The target is COX assembly mitochondrial protein from Strongyloidea.

Target sequence: MMCLGDPDDRTLRRIEADVIIPNRMNAQIEKVECNESYLDLVRCMRERGGVKGLRQCKPELAIFNRCKYIKFNDTDFRERMTEEYLKERSEARRTGKTTRERKLEQYREWKKEHESSS

Starting binder: QNEYISEEELQELDEFLQMMSIMVKEGVFSNEEEIRKVARELIKELEKFSKNSPGRRKVRESLEYLKDNLDDGDDELYDILKEVLTDIEKEFQ

Modelled complex:
């Protein structure tokens, strides 16, 4: 019986290529690849406040966006993000559980062991 | 001038929305009043675009994306911001 989603299939659906992978790249860019310029932008907005920050922090935004642009055009970076996603997808198809579901189950098991009544 | 949105205007709108998203995600807002002040500024900027223009469509898409990606906070201000973004989205329907 053929199941939905072959674990060994490495092709990307349109939503995966156009939404999921770019979203994962954006998160990594903010937290790791361009974190210094990202934090400079955040600091500017906190110092100027929400309204003033929208207009007065454009220099900081430009620095962050240039770093982000370079990383989005970095083929090695995109390939690494794609491989990480495909690995997670493949495991989900083999086990029938997403990474999130597996982590939740692990948390629930840990919780039962540490919350036993005294 | 033209009813069409220039490439520069679209870029400026993108940057505006990007900064809004970052402010939300990073908890730049101190209280509900500050959130509502920034929302009013956003509404002023968006009213510059004609109904059904490419700019207004881009705003609707960006707000929908931003709302769908605001799921990490337990802060009361975070819930208020989701409500404000939903209200703005309704104005663009």
């Amino acid at each position: 019986m053929m199941c939905l989603g072959d674990p060994d299939d490495r092709t990307l659906r349109r939503i995966e290529a156009d939404v999921i992978i770019p979203n994962r790249m954006n998160a990594q860019i903010e937290k790791v690849e361009c974190n210094e310029s990202y934090l400079d932008l955040v600091r500017c907005m906190r110092e100027r406040g929400g309204v003033k920050g929208l207009r007065q922090c454009k220099p900081e935004l430009a620095i962050f966006n240039r770093c982000k642009y370079i990383k989005f055009n970095d083929t090695d970076f995109r390939e690494r993000m794609t491989e990480e996603y495909l690995k997670e997808r493949s495991e989900a198809r083999r086990t029938g559980k997403t990474t999130r579901e597996r982590k939740l189950e692990q948390y629930r098991e840990w919780k039962k062991e540490h919350e036993s009544s005294s | 001038q033209n009813e069409y949105i220039s490439e520069e205007e679209l870029q400026e709108l993108d940057e505006f929305l990007q900064m809004m998203s970052i402010m939300v995600k990073e908890g730049v807002f101190s209280n509900e009043e500050e959130i509502r002040k920034v929302a009013r500024e956003l509404i002023k900027e968006l009213e510059k675009f004609s109904k059904n223009s490419p700019g207004r469509r881009k705003v609707r898409e960006s707000l929908e994306y931003l709302k769908d990606n605001l799921d990490d906070g337990d802060d009361e201000l975070y819930d208020i911001l989701k409500e404000v973004l939903t209200d703005i989205e309704k104005e663009f329907q």

All structures and binding changes here come from computational prediction, and none has been measured.

## Variant 1

Glu15Asp/Glu61Asp/Tyr65Asn leaves predicted affinity essentially unchanged. In the binder's first helix, the shorter Asp15 rests against target Leu61 just as glutamate does. Binder positions 61 and 65, in the third helix, make no lasting contact before or after. The starting design remains the incumbent.

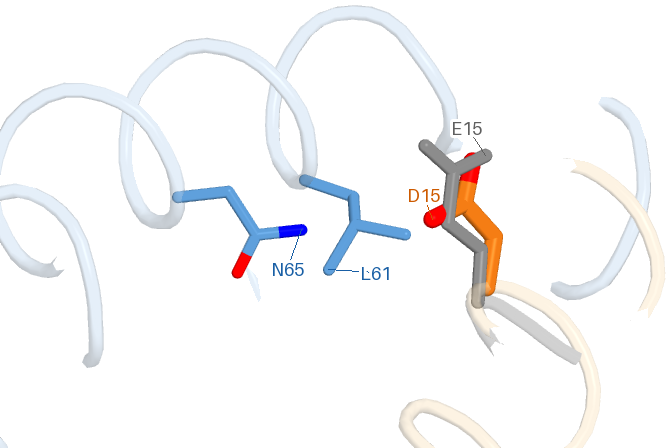
Glu15Asp near target Leu61 and Asn65, with the old side chain gray, the new one orange and target residues blue. In every panel, a dashed line is a polar contact in that particular model; the discussion ignores those that don't recur across predictions.

## Variant 2

Glu15His/Ile22Val/Glu26Leu is predicted to diminish binding sharply, and the complex cannot be modelled reliably. In the incumbent's first helix, Glu15 meets target Leu61 and Ile22 lies against target Tyr38 and Met45. Binder Glu26 packs against target Tyr38 and Val42 and hydrogen-bonds to Tyr38, with a backbone hydrogen bond to target Arg46. Leucine's side chain cannot hydrogen-bond and valine offers less hydrophobic surface, but the changes cannot be judged separately.

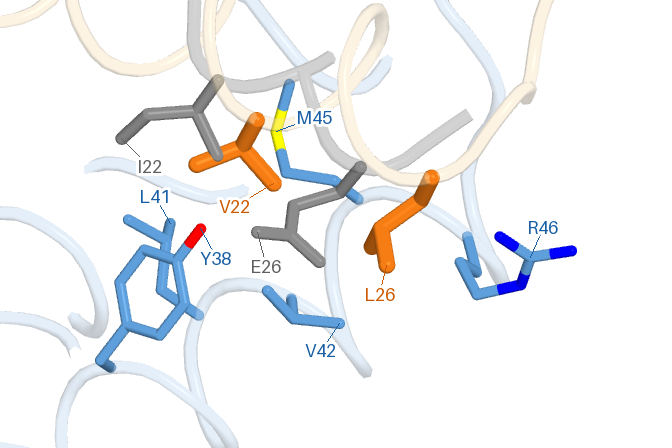
Glu26Leu and Ile22Val beside target Tyr38, Leu41, Val42, Met45 and Arg46.

## Variant 3

With Gln18Arg/Glu26Asp/Glu41Ser, predicted affinity decreases steeply, and no dependable binding mode emerges. The incumbent's Gln18 touches target Leu61 and hydrogen-bonds to target Asn65, while its second-helix Glu41 meets target Val51 and forms a salt bridge with target Arg55. Serine forfeits that charge, arginine adds bulk, and binder Asp26 may fall short of target Tyr38. Any of these could contribute.

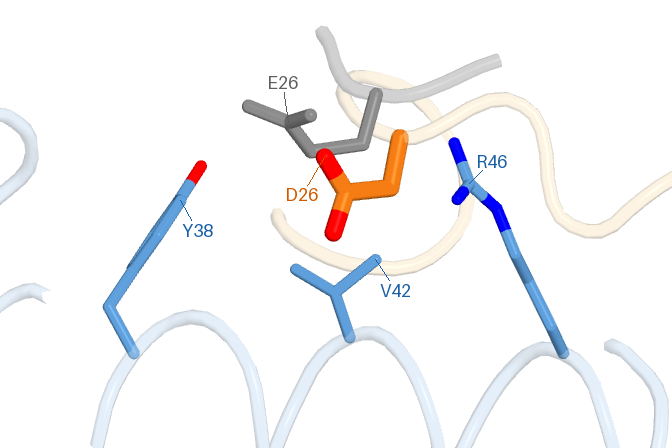
Glu26Asp laid onto the incumbent's pose, with target Tyr38, Val42 and Arg46.

## Variant 4

Lys37Gly is predicted to boost binding. This second-helix position only grazes target Val51 with either residue. Elsewhere, binder Glu41 gains contact with target Leu54, and binder Met23 loses contact with target Gly53. Removing the long side chain may let the helix settle more favorably against the target. This variant becomes the incumbent.

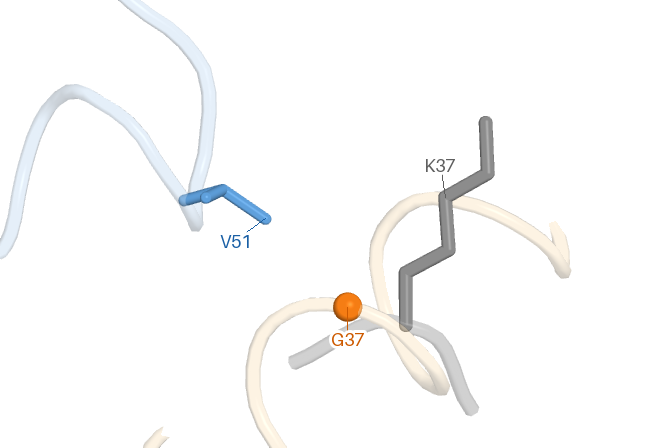
Lys37Gly beside target Val51.

## Variant 5

Glu15Asp on its own makes no appreciable difference to predicted affinity. Either acid lies against target Leu61, so this contact seems not to need glutamate's extra methylene. The incumbent keeps Glu15.

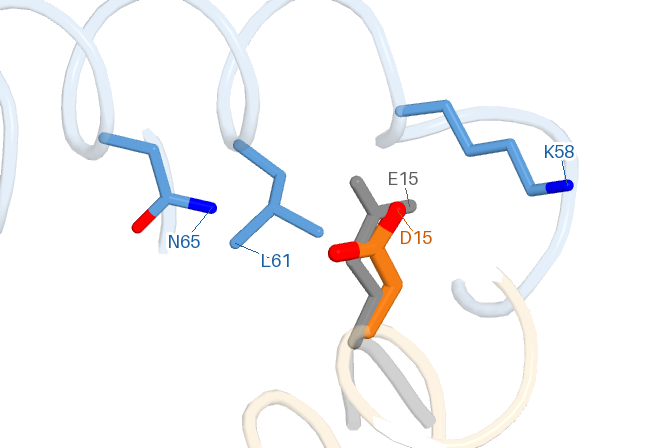
Glu15Asp with target Lys58, Leu61 and Asn65.

## Variant 6

Gly37Met is predicted to diminish binding. Methionine packs against target Val51, which glycine hardly reaches, yet the added contact brings no benefit. Since glycine also outperforms lysine, a long side chain here probably hinders the fit of the binder's second helix. Gly37 stays.

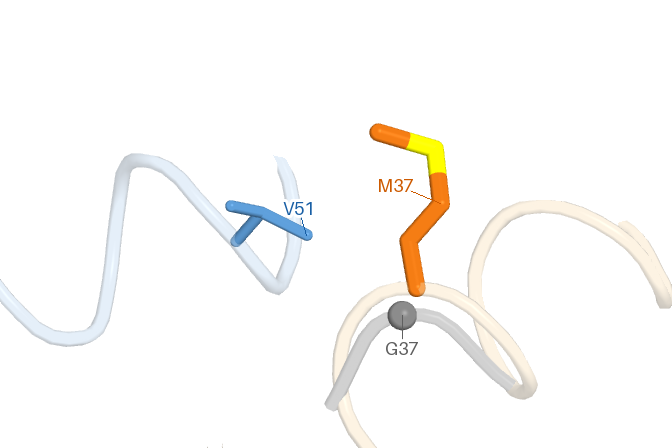
Gly37Met beside target Val51.

## Variant 7

Predicted affinity decreases with Val28Phe, in the loop after the binder's first helix. The ring keeps valine's contacts with target Met45 and Arg46 and adds target Val42. Binder Glu41 gains contact with target Val51, and binder Glu45 a salt bridge with target Arg55. However, binder Glu34 loses its packing against target Gly49 and Gly50 and its hydrogen bond to the Gly50 backbone. The bulky ring may lever the binder away from that glycine loop. Val28 is retained.

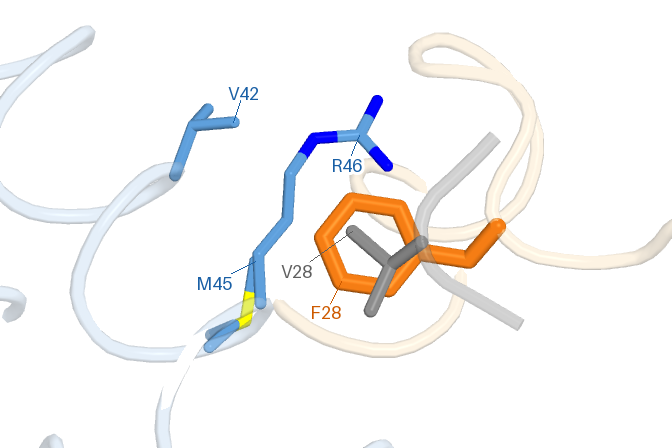
Val28Phe against target Val42, Met45 and Arg46.

## Variant 8

Gln18Asn is predicted to diminish binding. The shorter amide still hydrogen-bonds to target Asn65 but no longer lies against target Leu61, while binder Met19 picks up target Lys58. Glutamine's extra reach, or its greater preference for helices, may explain why the incumbent does better.

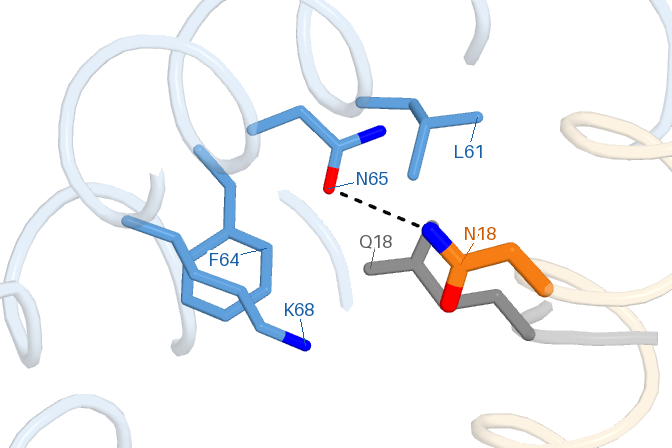
Gln18Asn among target Leu61, Phe64, Asn65 and Lys68.

## Variant 9

Met19Leu holds predicted affinity about level. From the first helix, methionine contacts target Met45, Leu54 and Leu61; leucine keeps these and also reaches target Leu41. This hydrophobic patch appears to accept either nonpolar side chain. Met19 remains.

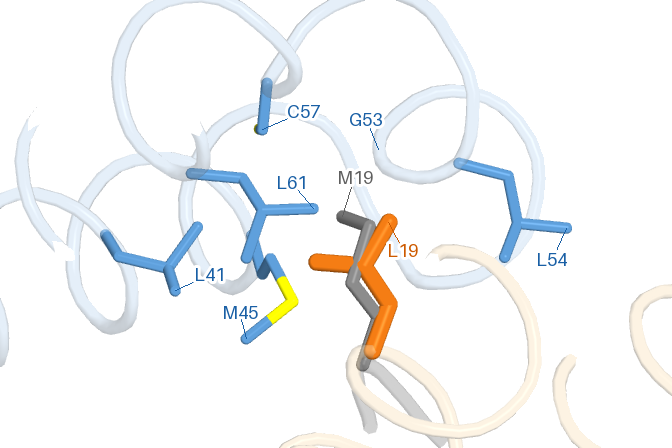
Met19Leu among target Leu41, Met45, Gly53, Leu54, Cys57 and Leu61.

## Variant 10

Glu34Asp is predicted to have little effect on binding. In the second helix, aspartate preserves the hydrogen bond to the backbone of target Gly50 but gives up packing against target Gly49 and Gly50. That packing seems dispensable here, and the incumbent is unchanged.

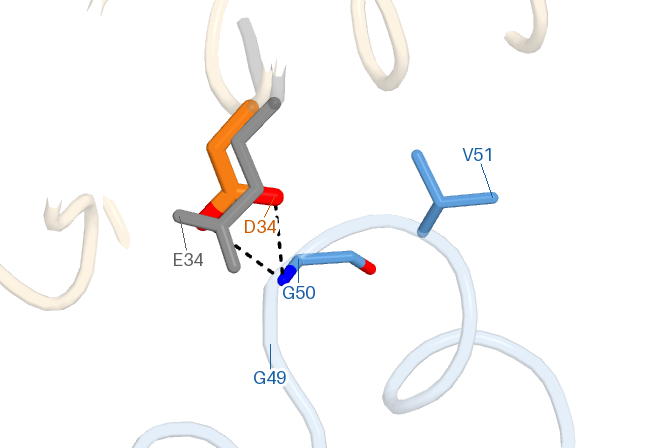
Glu34Asp beside target Gly49, Gly50 and Val51.

## Variant 11

Predicted affinity increases with Glu9Ser/Glu45Arg/Glu91Leu. None of the replaced glutamates holds a steady target contact in the incumbent, nor do the new Ser9 and Leu91 in the binder's first and fourth helices. Binder Arg45 and Lys44, in the second helix, now lie near target Arg55, a meeting of like charges that would normally be unfavorable.

Binder Met20 gains contact with target Leu54, and binder Met23 shifts from target Gly50 to Gly53. Binder Glu34 loses its hydrogen bond to target Gly50, and binder Val38 leaves target Val51. These contacts offer no clear explanation, and no single change can be credited. All three enter the new incumbent, alongside Gly37.

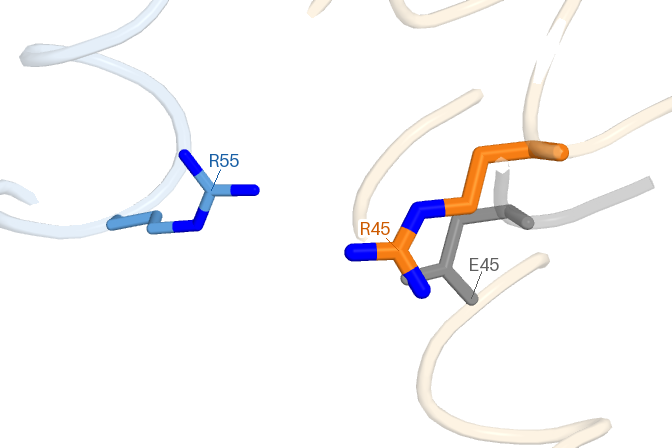
Glu45Arg near target Arg55.

## Variant 12

Phe29Leu is predicted to diminish binding. Both side chains at this loop position only brush target Gly50. With leucine, binder Met23 gains contact with that glycine, while binder Glu34 loses target Gly49 and Gly50. The effect is probably indirect, with the ring supporting the binder's own structure between its helices. Phe29 stays.

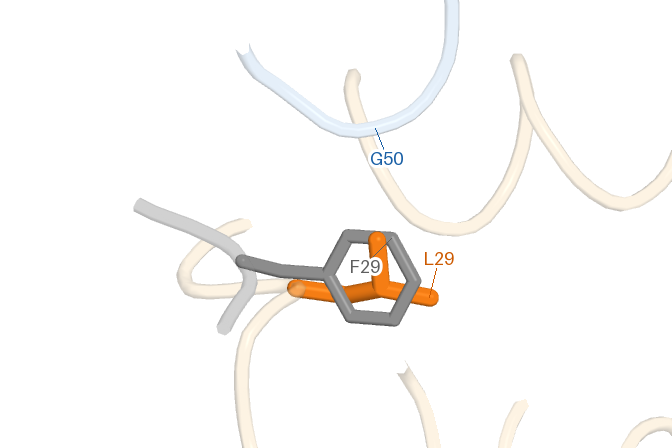
Phe29Leu near target Gly50.

## Variant 13

Predicted affinity hardly moves with Asp72Leu, at a loop position with no stable target contact either way. Binder Met23 trades target Gly53 for Gly50, and binder Val38 regains target Val51, while binder Met20 leaves target Leu54 and binder Glu34 leaves target Gly49. These small shifts appear to carry little net weight, and the change is not kept.

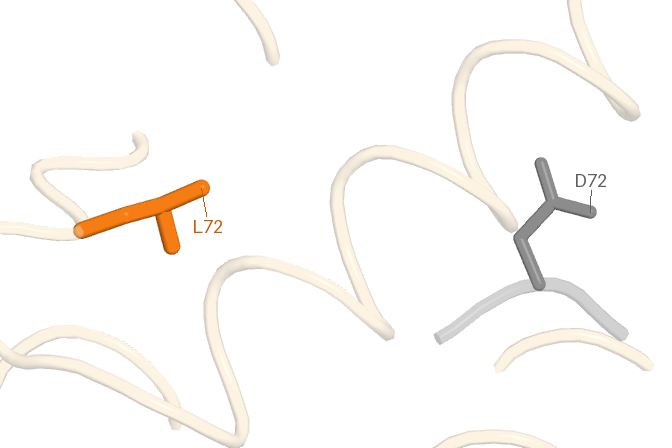
Asp72Leu with the old binder laid onto the new pose and no target residue close enough to draw.

## Variant 14

Glu15Asp, now made in the current incumbent, is again predicted to leave binding about the same. Contact with target Leu61 persists, supporting the view that either acid serves. Glu15 is retained.

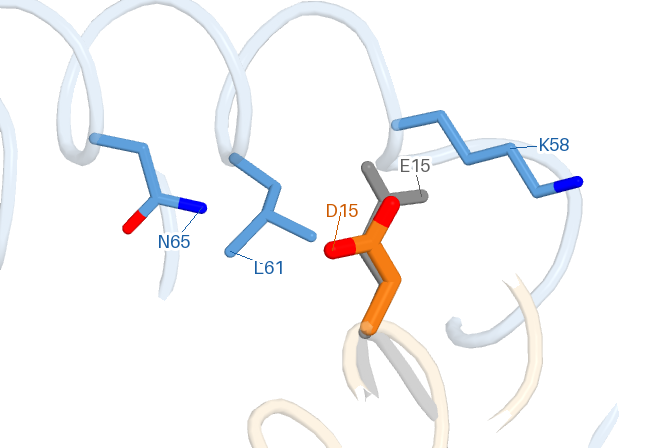
Glu15Asp near target Lys58, Leu61 and Asn65.

## Variant 15

Met19Glu/Ile22Leu/Glu26Lys is predicted to diminish binding greatly, leaving no trustworthy model of the complex. Binder Glu19 would bring a charge to the hydrophobic patch of target Met45, Leu54 and Leu61. Binder Leu22 alters the shape facing target Tyr38 and Met45, and binder Lys26 reverses the charge beside target Arg46. Each is a plausible liability, though none is isolated, and the incumbent stands.

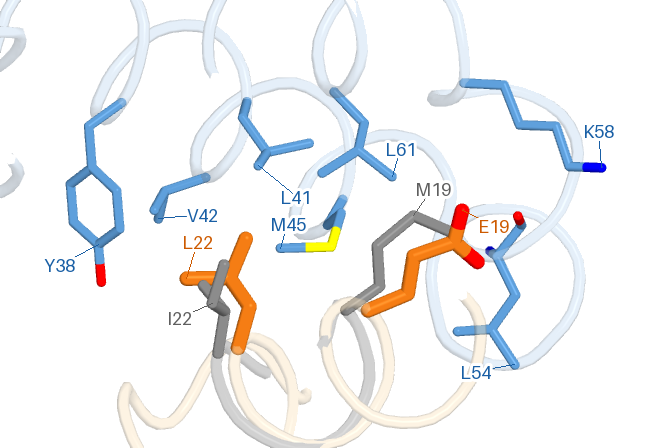
Met19Glu and Ile22Leu laid onto the incumbent's pose, with target Tyr38, Leu41, Val42, Met45, Leu54, Lys58 and Leu61.

## Variant 16

Asp74Ser is neutral for predicted affinity. Neither residue engages the target consistently from the binder's fourth helix, so losing this charge seems to matter little. Asp74 stays.

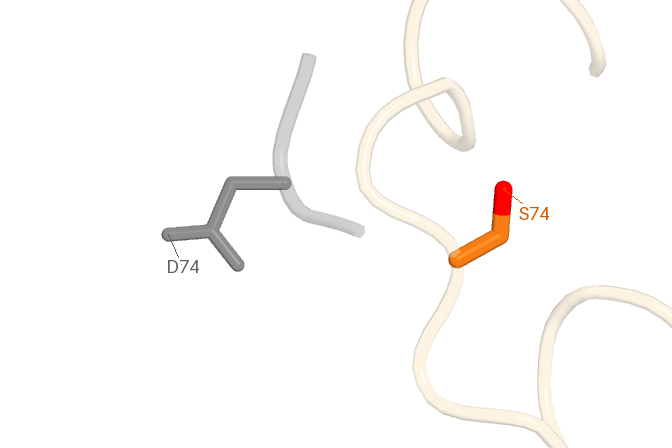
Asp74Ser with the old binder laid onto the new pose and no target residue within drawing range.

## Variant 17

With Glu41Tyr, predicted affinity decreases. Tyrosine keeps glutamate's contact with target Leu54 and adds target Val51, which binder Val38 also now touches. The salt bridge to target Arg55 disappears, however, and binder Lys44 is no longer close to that arginine. Added packing and less repulsion apparently fail to make up for the lost charge pair. Binder Glu41 is kept.

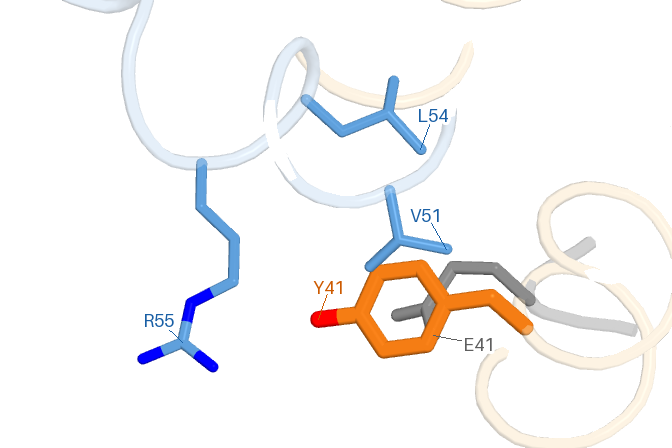
Glu41Tyr beside target Val51, Leu54 and Arg55.

## Variant 18

Val28His is predicted to diminish binding. Histidine retains contact with target Arg46 and adds target Val42, and binder Met23 gains target Gly50. As with phenylalanine at this position, binder Glu34 loses its packing against target Gly49 and Gly50. Both rings fare worse than valine, suggesting a limit on size or shape. The incumbent keeps Val28.

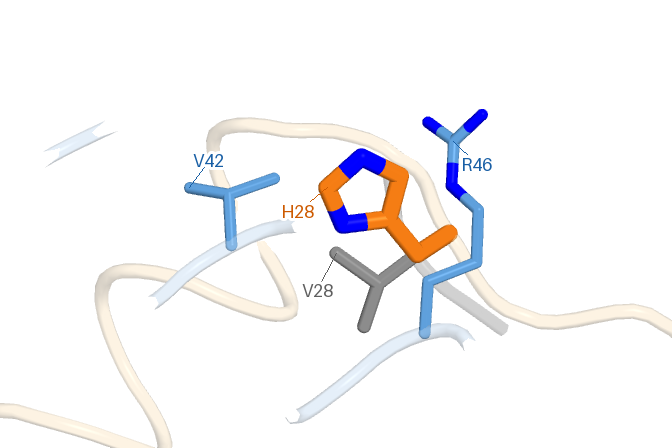
Val28His against target Val42 and Arg46.

## Variant 19

Glu26Tyr/Gly27Glu/Gly37Ile brings a large decrease in predicted affinity. Binder Tyr26 retains only the contact with target Val42, losing target Tyr38 and the backbone hydrogen bond to target Arg46. In the binder's loop, Glu27 makes no steady contact where glycine skims target Arg46. Binder Ile37 packs against target Val51, as methionine does in variant 6.

Binder Ile22 gains target Leu41 and Val42, and binder Met23 moves from target Gly53 to Gly50. Binder Met20 leaves target Leu54, and binder Glu34 leaves target Gly49. The lost hydrogen bonds and the bulk at binder position 37 are plausible causes, but their effects cannot be separated. The incumbent stands.

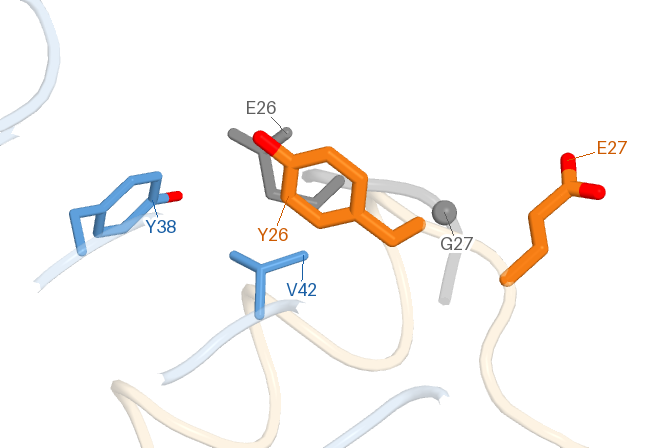
Glu26Tyr and Gly27Glu with target Tyr38 and Val42.

## What the predictions favor

The best design is variant 11, which carries Glu9Ser/Lys37Gly/Glu45Arg/Glu91Leu. Its complex is modelled with confidence, and its predicted affinity is far above that of the starting binder.

Final binder: QNEYISEESLQELDEFLQMMSIMVKEGVFSNEEEIRGVARELIKRLEKFSKNSPGRRKVRESLEYLKDNLDDGDDELYDILKEVLTDIEKLFQ

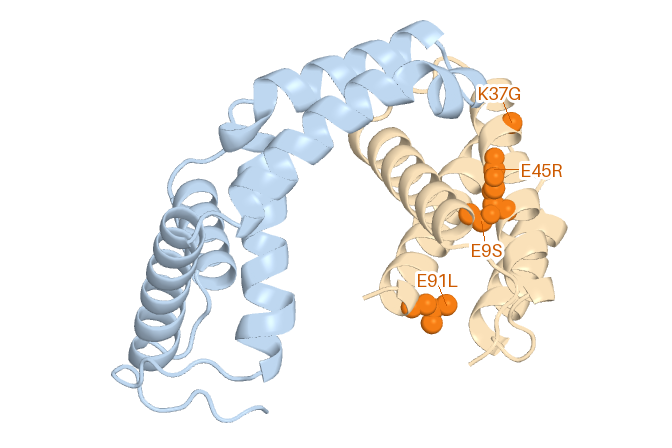
The final complex, with the target pale blue, the binder pale orange and side chains that differ from the start as orange spheres.

The predictions favor a first helix that presents nonpolar side chains to target Tyr38, Met45, Leu54 and Leu61. Binder Phe16, Met19, Met20, Ile22 and Met23 supply this face, and leucine also serves at position 19.

Around it, binder Gln18 is preferred over asparagine opposite target Asn65, and binder Glu41 over tyrosine opposite target Arg55. Binder Glu26, hydrogen-bonded to target Tyr38 and Arg46, looks worth preserving: every variant replacing it fares far worse, although each also carries other changes. Binder Glu12 and Lys25 add salt bridges with target Lys58 and Glu30, while binder positions 15 and 34 accept either acid.

Near target Arg46 through Val51, the predictions favor a binder with compact Val28, aromatic Phe29 and Gly37. They disfavor rings at position 28, long side chains at 37 and loss of the acid at 41, even when the replacement touches more of the target.